Engineer: The target is an IS200/IS605 family transposase from Balneolaceae.

Target sequence: MNKFLEFKAMGSFVITHVHTVFGTKSREALIQPRFENHLYKYISGIGKRKGIPIIKTGGMSDHIHILLLQPGKMPLCDIMQVIKGNTSKWINDNYYPDRRFRWQGGYGAFAVSMSQIEVVKRYIHNQKEHHKHYDFDSEYHNLLVKHKANIAVKHK

Starting minibinder: MSERKRKLTLEKRFNPETGQIEVNITYDSDTLTVKALIVYDDEEDLKFYLEIILDFFEALAEQ

Predicted structure:
């Protein structure tokens, strides 16, 4: 089974909040405003049916953020497969009869402490406003250089 | 004048059971430590998730 979060691997009986993110294949802007909120409600429905509390969902036309409570016995890879599989089918069934909608393989995930929950909820809630003002290029470039060299990046 | 210190540690491994690459990330700043995981199949996916993760880490660090 996948090992993906340090505290999950060390404390498999700990239930914790996880901020997950996954994007559309090739970053295509296929999550249209007209169904975006229906999709978010559908994700909450998946969570209810599968015992995965969905705390907050948000995103852009090319990716989704979900703050969820990971059940202690359910691996994160299984959670992501359930959500991504059901949502891609739902989106295609309702909005893309040519079946063109696909998620990218993979996902990102972050462990969220109790003290961080409200900050993460606000971050997810404000995704569209947040993306207007982010200067990401310099940080990303530095990360790529450091990743190849396996070096820590310090900021002033 | 004190500078903010941020340390990003990445550990990459291939998972033969899933056929996917896993990157375990530890972000350390003056105010918090955050742990993240990226799972991906190709390098373009990695860039996408790294952009999002760094944006999120900076948002957390500003709290």
């Amino acid at each position: 089974m996948n090992k993906f979060l340090e505290f999950k691997a060390m404390g498999s009986f700990v239930i914790t909040h996880v901020h997950t993110v996954f994007g559309t294949k090739s970053r295509e802007a296929l999550i249209q405003p007209r169904f975006e909120n229906h999709l978010y409600k559908y994700i909450s429905g998946i969570g209810k049916r599968k015992g995965i509390p969905i705390i907050k969902t948000g995103g852009m036309s090319d990716h989704i953020h979900i703050l969820l409570l990971q059940p202690g016995k359910m691996p994160l890879c299984d959670i992501m497969q359930v959500i991504k599989g059901n949502t891609s089918k739902w989106i295609n069934d309702n909005y893309y009869p040519d079946r063109r909608f696909r998620w990218q393989g993979g996902y990102g995930a972050f462990a969220v402490s109790m003290s961080q929950i409200e900050v993460v909820k606000r971050y997810i809630h404000n995704q569209k406003e947040h993306h207007k003002h982010y200067d990401f290029d310099s940080e990303y470039h530095n990360l790529l250089v450091k990743h190849k060299a396996n070096i820590a990046v310090k900021h002033k | 004048m004190s500078e903010r210190k941020r340390k990003l540690t990445l550990e990459k491994r291939f998972n033969p059971e899933t056929g996917q690459i896993e990157v375990n990330i530890t972000y350390d700043s003056d105010t918090l430590t955050v742990k993240a995981l990226i799972v991906y199949d190709d390098e373009e996916d990695l860039k996408f998730y790294l952009e999002i993760i760094l944006d999120f880490f900076e948002a957390l660090a500003e709290q």

Analyst: All the structures and binding outcomes here are computational estimates, and none has been measured.

Engineer: In the first round, what do the binder edits V39M, D41L, A59I and L60M do to affinity?

Analyst: They sharply reduce predicted affinity, so the starting design stays the parent, the best design so far. In it, strand residue V39 pairs with the backbone of the target's Y107, and loop residue D41 grazes target G105. Helix residues A59 and L60 meet target Y123 and V119, respectively. The variant has no reliable bound model, and no single edit can be blamed.

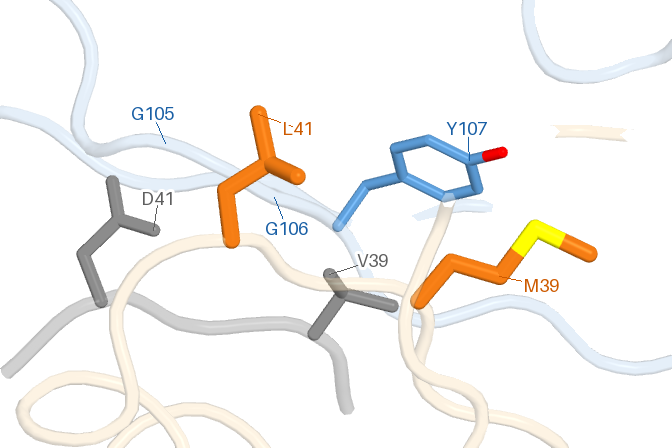
V39M and D41L near target G105, G106 and Y107, with old side chains gray, new ones orange and target residues blue. The close-ups each come from a single predicted structure, whose polar contacts are dashed; the discussion ignores those that don't recur across predictions.

Engineer: Should N15L and F57W go into the design?

Analyst: No, together they are predicted to undermine binding. N15, on the first strand, has no lasting target contact, while F57, on the helix, rests against the target's F110. Tryptophan might crowd that spot, but the variant's placement is uncertain and neither edit is tested alone.

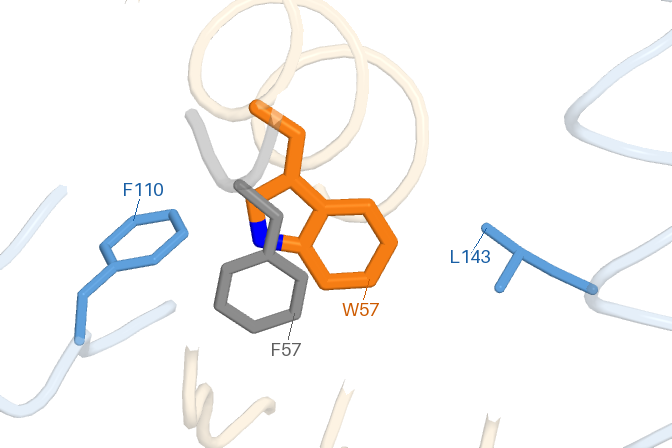
F57W with target F110 and L143.

Engineer: Tell me whether N15D with D41G affects binding.

Analyst: It seems to: predicted binding weakens, and the parent stays. Both original residues have little contact with the target, and the variant yields no dependable complex, so the contacts don't explain the loss.

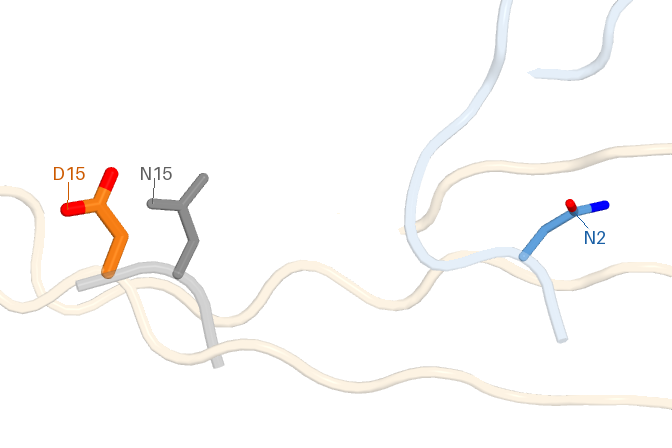
N15D with target N2.

Engineer: Is the E51R variant better, worse or the same as the parent?

Analyst: About the same in the predictions, so it isn't kept. On the helix, E51 forms a salt bridge with the target's R27 and touches its F136. Arginine gives up the bridge but lies against target F136 and Y140. Tolerance of a charge reversal suggests the bridge is dispensable, or that the added contact compensates.

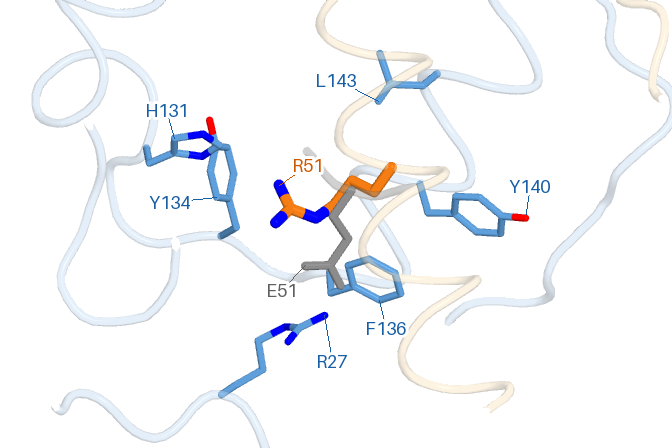
E51R with target R27, F136 and Y140.

Engineer: Does A36L disrupt association with the target?

Analyst: Yes, predicted association is badly disrupted, and the edit is dropped. A36 sits against the target's F110, between binder residues 35 and 37, whose backbones pair with a target strand. The leucine variant can't be placed with confidence, but I infer that this spot has little room for a larger side chain.

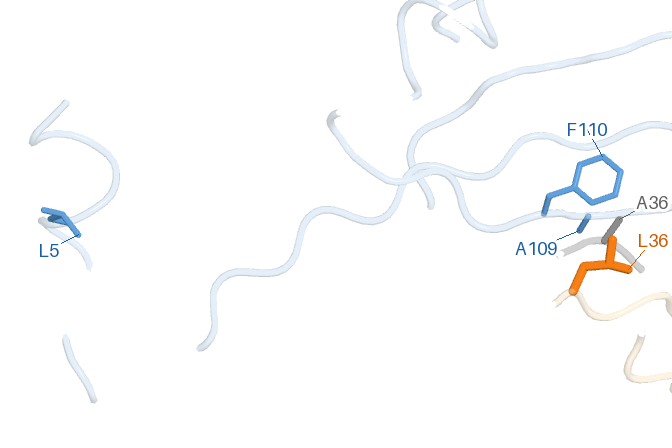
A36L with target L5, A109 and F110.

Engineer: What does E51P do to affinity?

Analyst: It reduces predicted affinity, so the parent stands. Proline can't keep the glutamate's salt bridge to target R27, though arginine loses that too without harm. Proline also lacks the backbone NH used in helical hydrogen bonding, which may matter in this parent. There is no trustworthy bound structure to check that against.

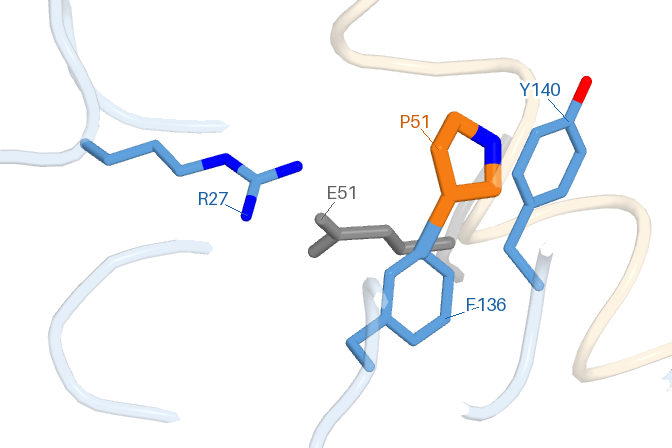
E51P with target R27, F136 and Y140.

Engineer: Should this round's edit, A59Y, be adopted?

Analyst: Yes, it is predicted to boost binding and joins the parent. Near the end of the binder's helix, alanine reaches only the target's Y123. Tyrosine keeps that contact and extends to target V119, so its ring probably covers nonpolar surface that a methyl group leaves open.

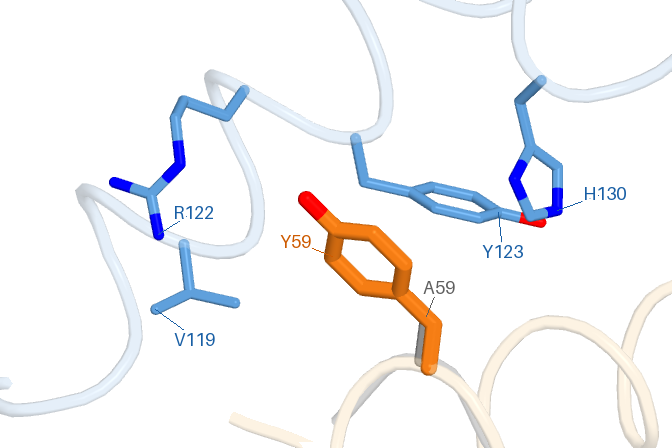
A59Y with target V119, R122, Y123 and H130.

Engineer: Tell me whether V39R changes how the binder binds.

Analyst: It appears to: modelled binding weakens, and valine stays. Arginine retains the backbone pairing and side-chain contact with the target's Y107, and even adds a hydrogen bond to it. Binder R6 also picks up target H147. These gains don't explain the decline, though a branched valine may suit a paired strand better than a long, charged chain.

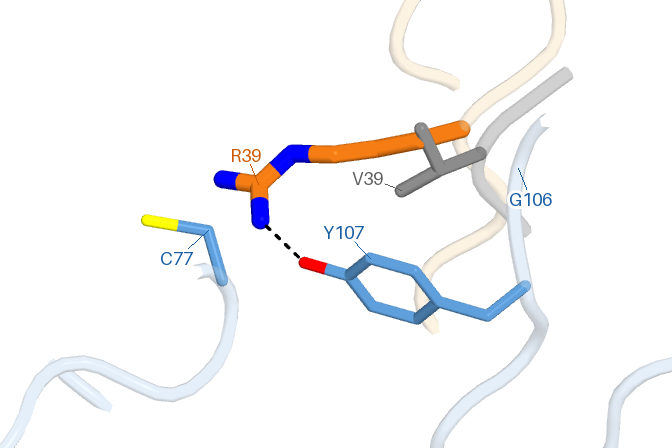
V39R with target G106 and Y107.

Engineer: Is Y49L better, worse or the same for binding?

Analyst: Better, by prediction, and it is carried forward. On the helix, tyrosine contacts the target's V21, F22, G106 and Y107 and hydrogen-bonds to the backbone of its G23 and G106. Leucine gives up those bonds and nestles among target V21, Q104 and Y107. Binder D45 loses its hydrogen bond to target Q104, but both it and binder D42 gain salt bridges to target K25. A compact nonpolar side chain may let this region settle more favorably.

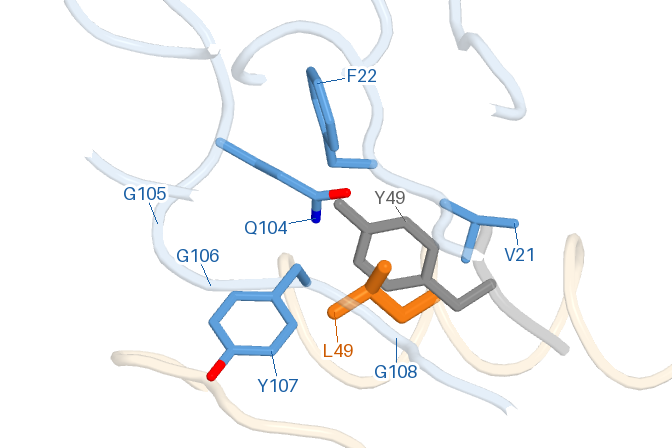
Y49L with target V21, F22, Q104, G106 and Y107.

Engineer: Does K12F disrupt association?

Analyst: No, it promotes predicted association and enters the parent. On the first strand, lysine lies against V153 and H155 at the target's C-terminal end. Phenylalanine meets target I151 instead, plausibly a better hydrophobic match. Binder R6 also no longer sits close to the target's K146, which may ease repulsion between positive charges.

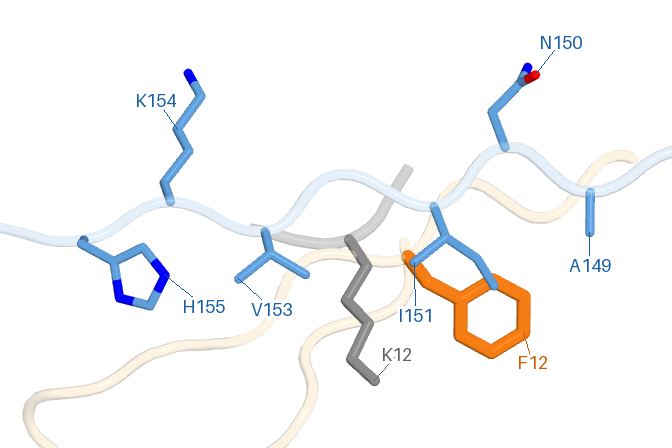
K12F with target I151, V153 and H155.

Engineer: What do L8I, Q20M, D41E and L54F together do to affinity?

Analyst: They raise predicted affinity, and all are kept. On the helix, L54 touches the target's L143, whereas F54 spans its F136, E139 and L143. Strand residue 8 gives up target L143 and only brushes E139. M20 on the second strand and E41 in the loop make firmer contact with target G105, and binder E43 and L46 gain contact with target Y140. The broader reach of F54 is an attractive explanation, but the credit belongs to the group.

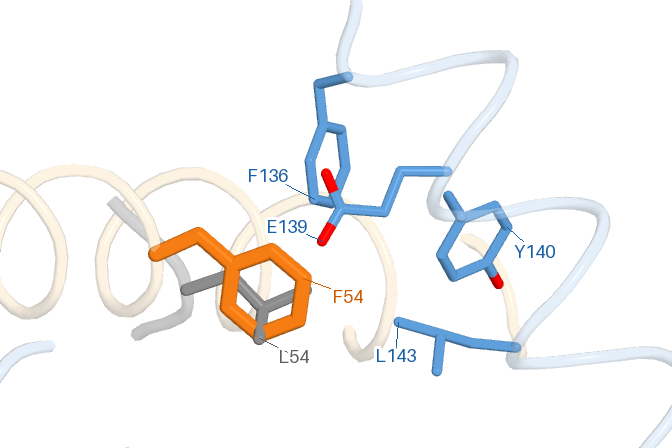
L54F with target F136, E139, Y140 and L143.

Engineer: Should F48W be taken forward?

Analyst: It is optional, since predicted binding is essentially unaffected, and the parent keeps phenylalanine. This helix residue contacts the target's G23, R27 and D62. Tryptophan keeps G23 and R27 and trades D62 for F22 and H63, while binder D45 switches its salt bridge from target K25 to R27. The site seems to accept either ring.

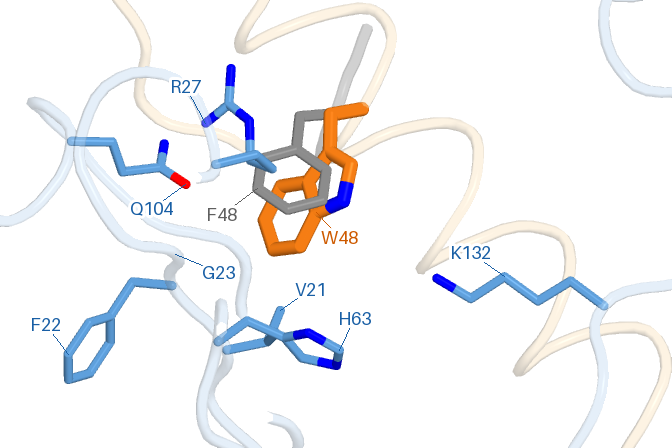
F48W with target F22, G23, R27 and H63.

Engineer: Tell me whether E51P affects binding in the current parent.

Analyst: It doesn't appear to: the prediction is about level, and glutamate stays. Proline loses the salt bridge to target R27 but still touches F136. The same edit hurts the starting design, so its cost depends on context. Perhaps the edits adopted since then make the interface more forgiving.

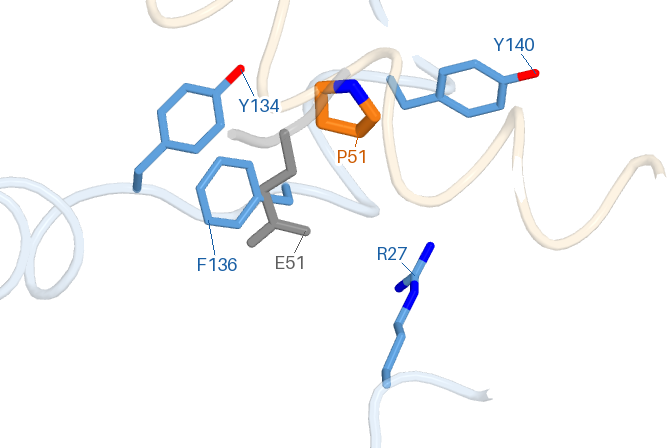
E51P with target R27, Y134, F136 and Y140.

Engineer: Is this round's Y40W variant better, worse or the same?

Analyst: Far worse in the predictions, so it is set aside. On the third strand, Y40 only skims the target's G105 and G106. Tryptophan instead engages target I151, K154 and H155, while binder L10 loses its hold on target H147 and binder R6 its salt bridge to E139. The larger ring may rearrange the target's C-terminal end unfavorably, although harmless edits also lose those binder contacts.

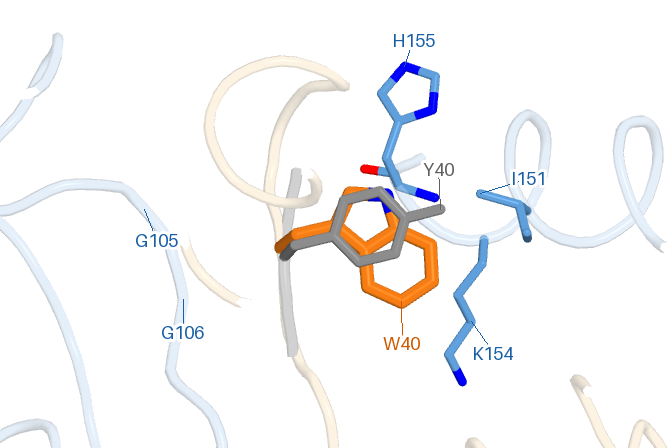
Y40W with target G105, G106, I151, K154 and H155.

Engineer: Does F56V disrupt association?

Analyst: Yes, severely in the model, and phenylalanine stays. From the helix, F56 fills a site lined by the target's H19, F110, V120 and Y123. Valine no longer reaches V120, and the binder shifts on the target. I infer that the ring acts as an anchor and valine is too small to replace it.

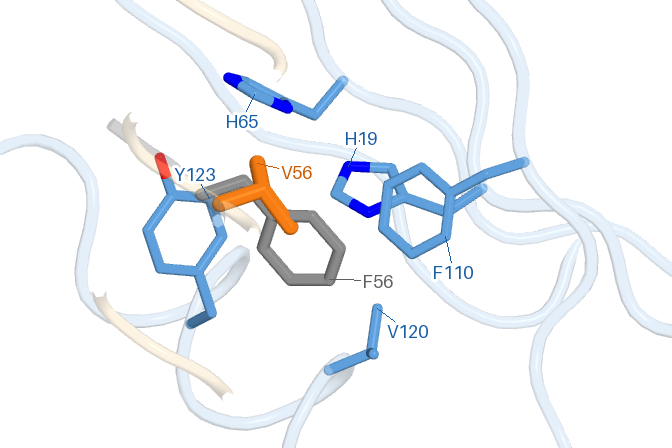
F56V with target H19, F110, V120 and Y123.

Engineer: What does L60V do to affinity?

Analyst: It leaves predicted affinity about where it is, so the parent is unchanged. Near the helix end, leucine now has only glancing contact with the target's Q116 and V119, and valine just grazes V119. Shortening such a peripheral side chain apparently costs little.

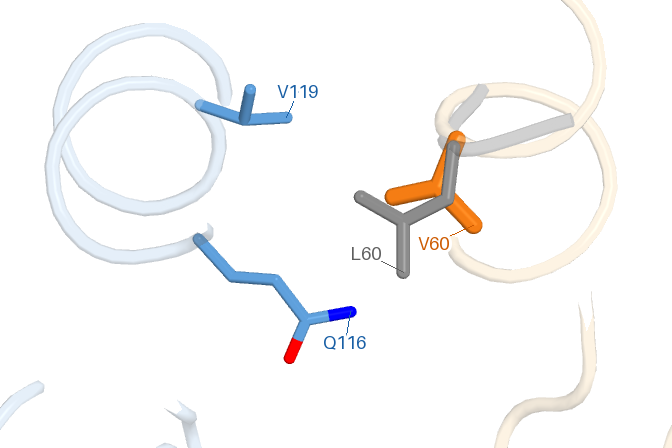
L60V with target Q116 and V119.

Engineer: Should L49R go into the design?

Analyst: No, it is predicted to undermine binding heavily. Arginine forms hydrogen bonds to the target's Q104 and the backbone of G105 and G106, but loses leucine's contact with target V21 and brings a positive charge near target K84. Binder D42 also loses its bridge to target K25. Tyrosine and arginine both make hydrogen bonds here and both trail leucine, which suggests nonpolar fit matters more.

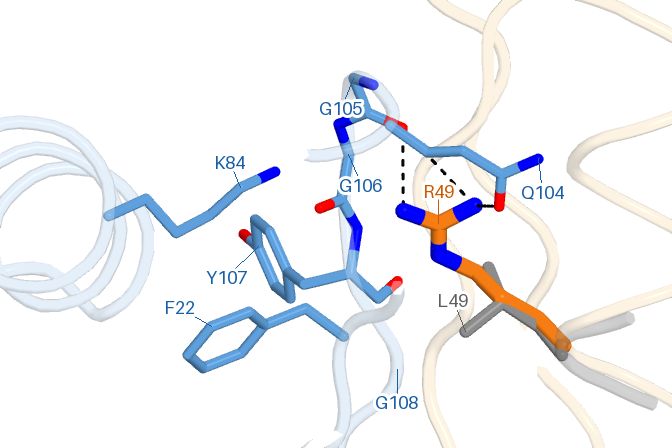
L49R with target K84, Q104, G105, G106 and Y107.

Engineer: Tell me whether L37E with E43Y affects binding.

Analyst: It seems to: predicted binding weakens greatly, and neither is kept. Strand residue 37 retains its backbone pairing with the target's A109 but now carries a charge there. On the helix, E43 touches target L144 and hydrogen-bonds through its backbone to Y140, whereas Y43 has no consistent contact. Binder L46 loses target Y140 too. Either the new charge or the lost helix contacts could be responsible.

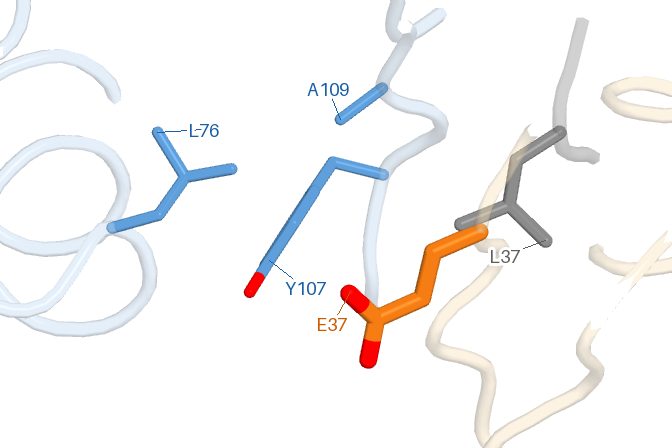
L37E with target L76, Y107 and A109.

Engineer: Is the variant with I53A and Q63N better, worse or the same?

Analyst: Better in the predictions, and both edits are kept. On the helix, alanine still touches the target's F110, as isoleucine does, and the terminal residue 63 only brushes target V119 either way. Binder K35 gains backbone pairing with target A111 and contact with F4, and binder E41 gains a salt bridge to target K25. Less bulk at 53 may let the strand seat more closely, but neither edit is isolated.

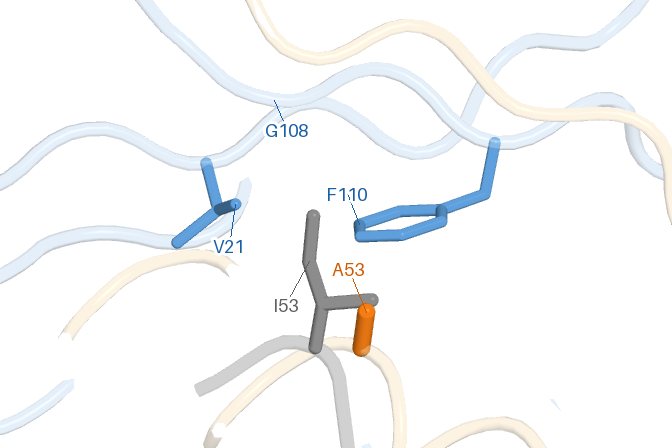
I53A with target V21, G108 and F110.

Engineer: Which design is best overall?

Analyst: That one, which carries L8I, K12F, Q20M, D41E, Y49L, I53A, L54F, A59Y and Q63N. It is predicted to bind far better than the starting design, with a confidently modelled interface.

Final sequence: MSERKRKITLEFRFNPETGMIEVNITYDSDTLTVKALIVYEDEEDLKFLLEIAFDFFEYLAEN

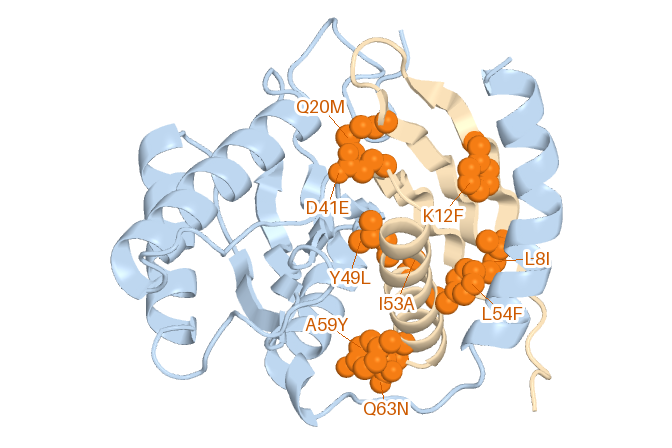
The whole final complex, with the target pale blue, the binder pale orange and side chains that differ from the start as orange spheres.

Engineer: What does this target want from a binder?

Analyst: The predictions favor a strand and a helix working together. Binder residues 35, 37 and 39 pair with the backbone of target A111, A109 and Y107. Along that strand, the preference is for a small residue at 36 against target F110, valine at 39, and probably a nonpolar residue at 37.

On the helix, they favor an aromatic anchor at 56 among target H19, F110, V120 and Y123, a compact hydrophobe at 49 by target V21 and Y107, and tyrosine at 59 over target V119 and Y123. Phenylalanine at 54 and alanine at 53 belong to improved designs, though only alongside other edits. Away from the helix, phenylalanine at 12 suits target I151, and acidic residues at 41 and 42 complement target K25.

Position 48 accepts either aromatic tried, 60 tolerates shortening, and the salt bridge from 51 appears dispensable, though proline there is risky. The predictions argue against added bulk at 36 or 40, shrinking 56, and arginine at 39 or 49, where hydrogen bonds to the target don't appear to make up for a poorer fit.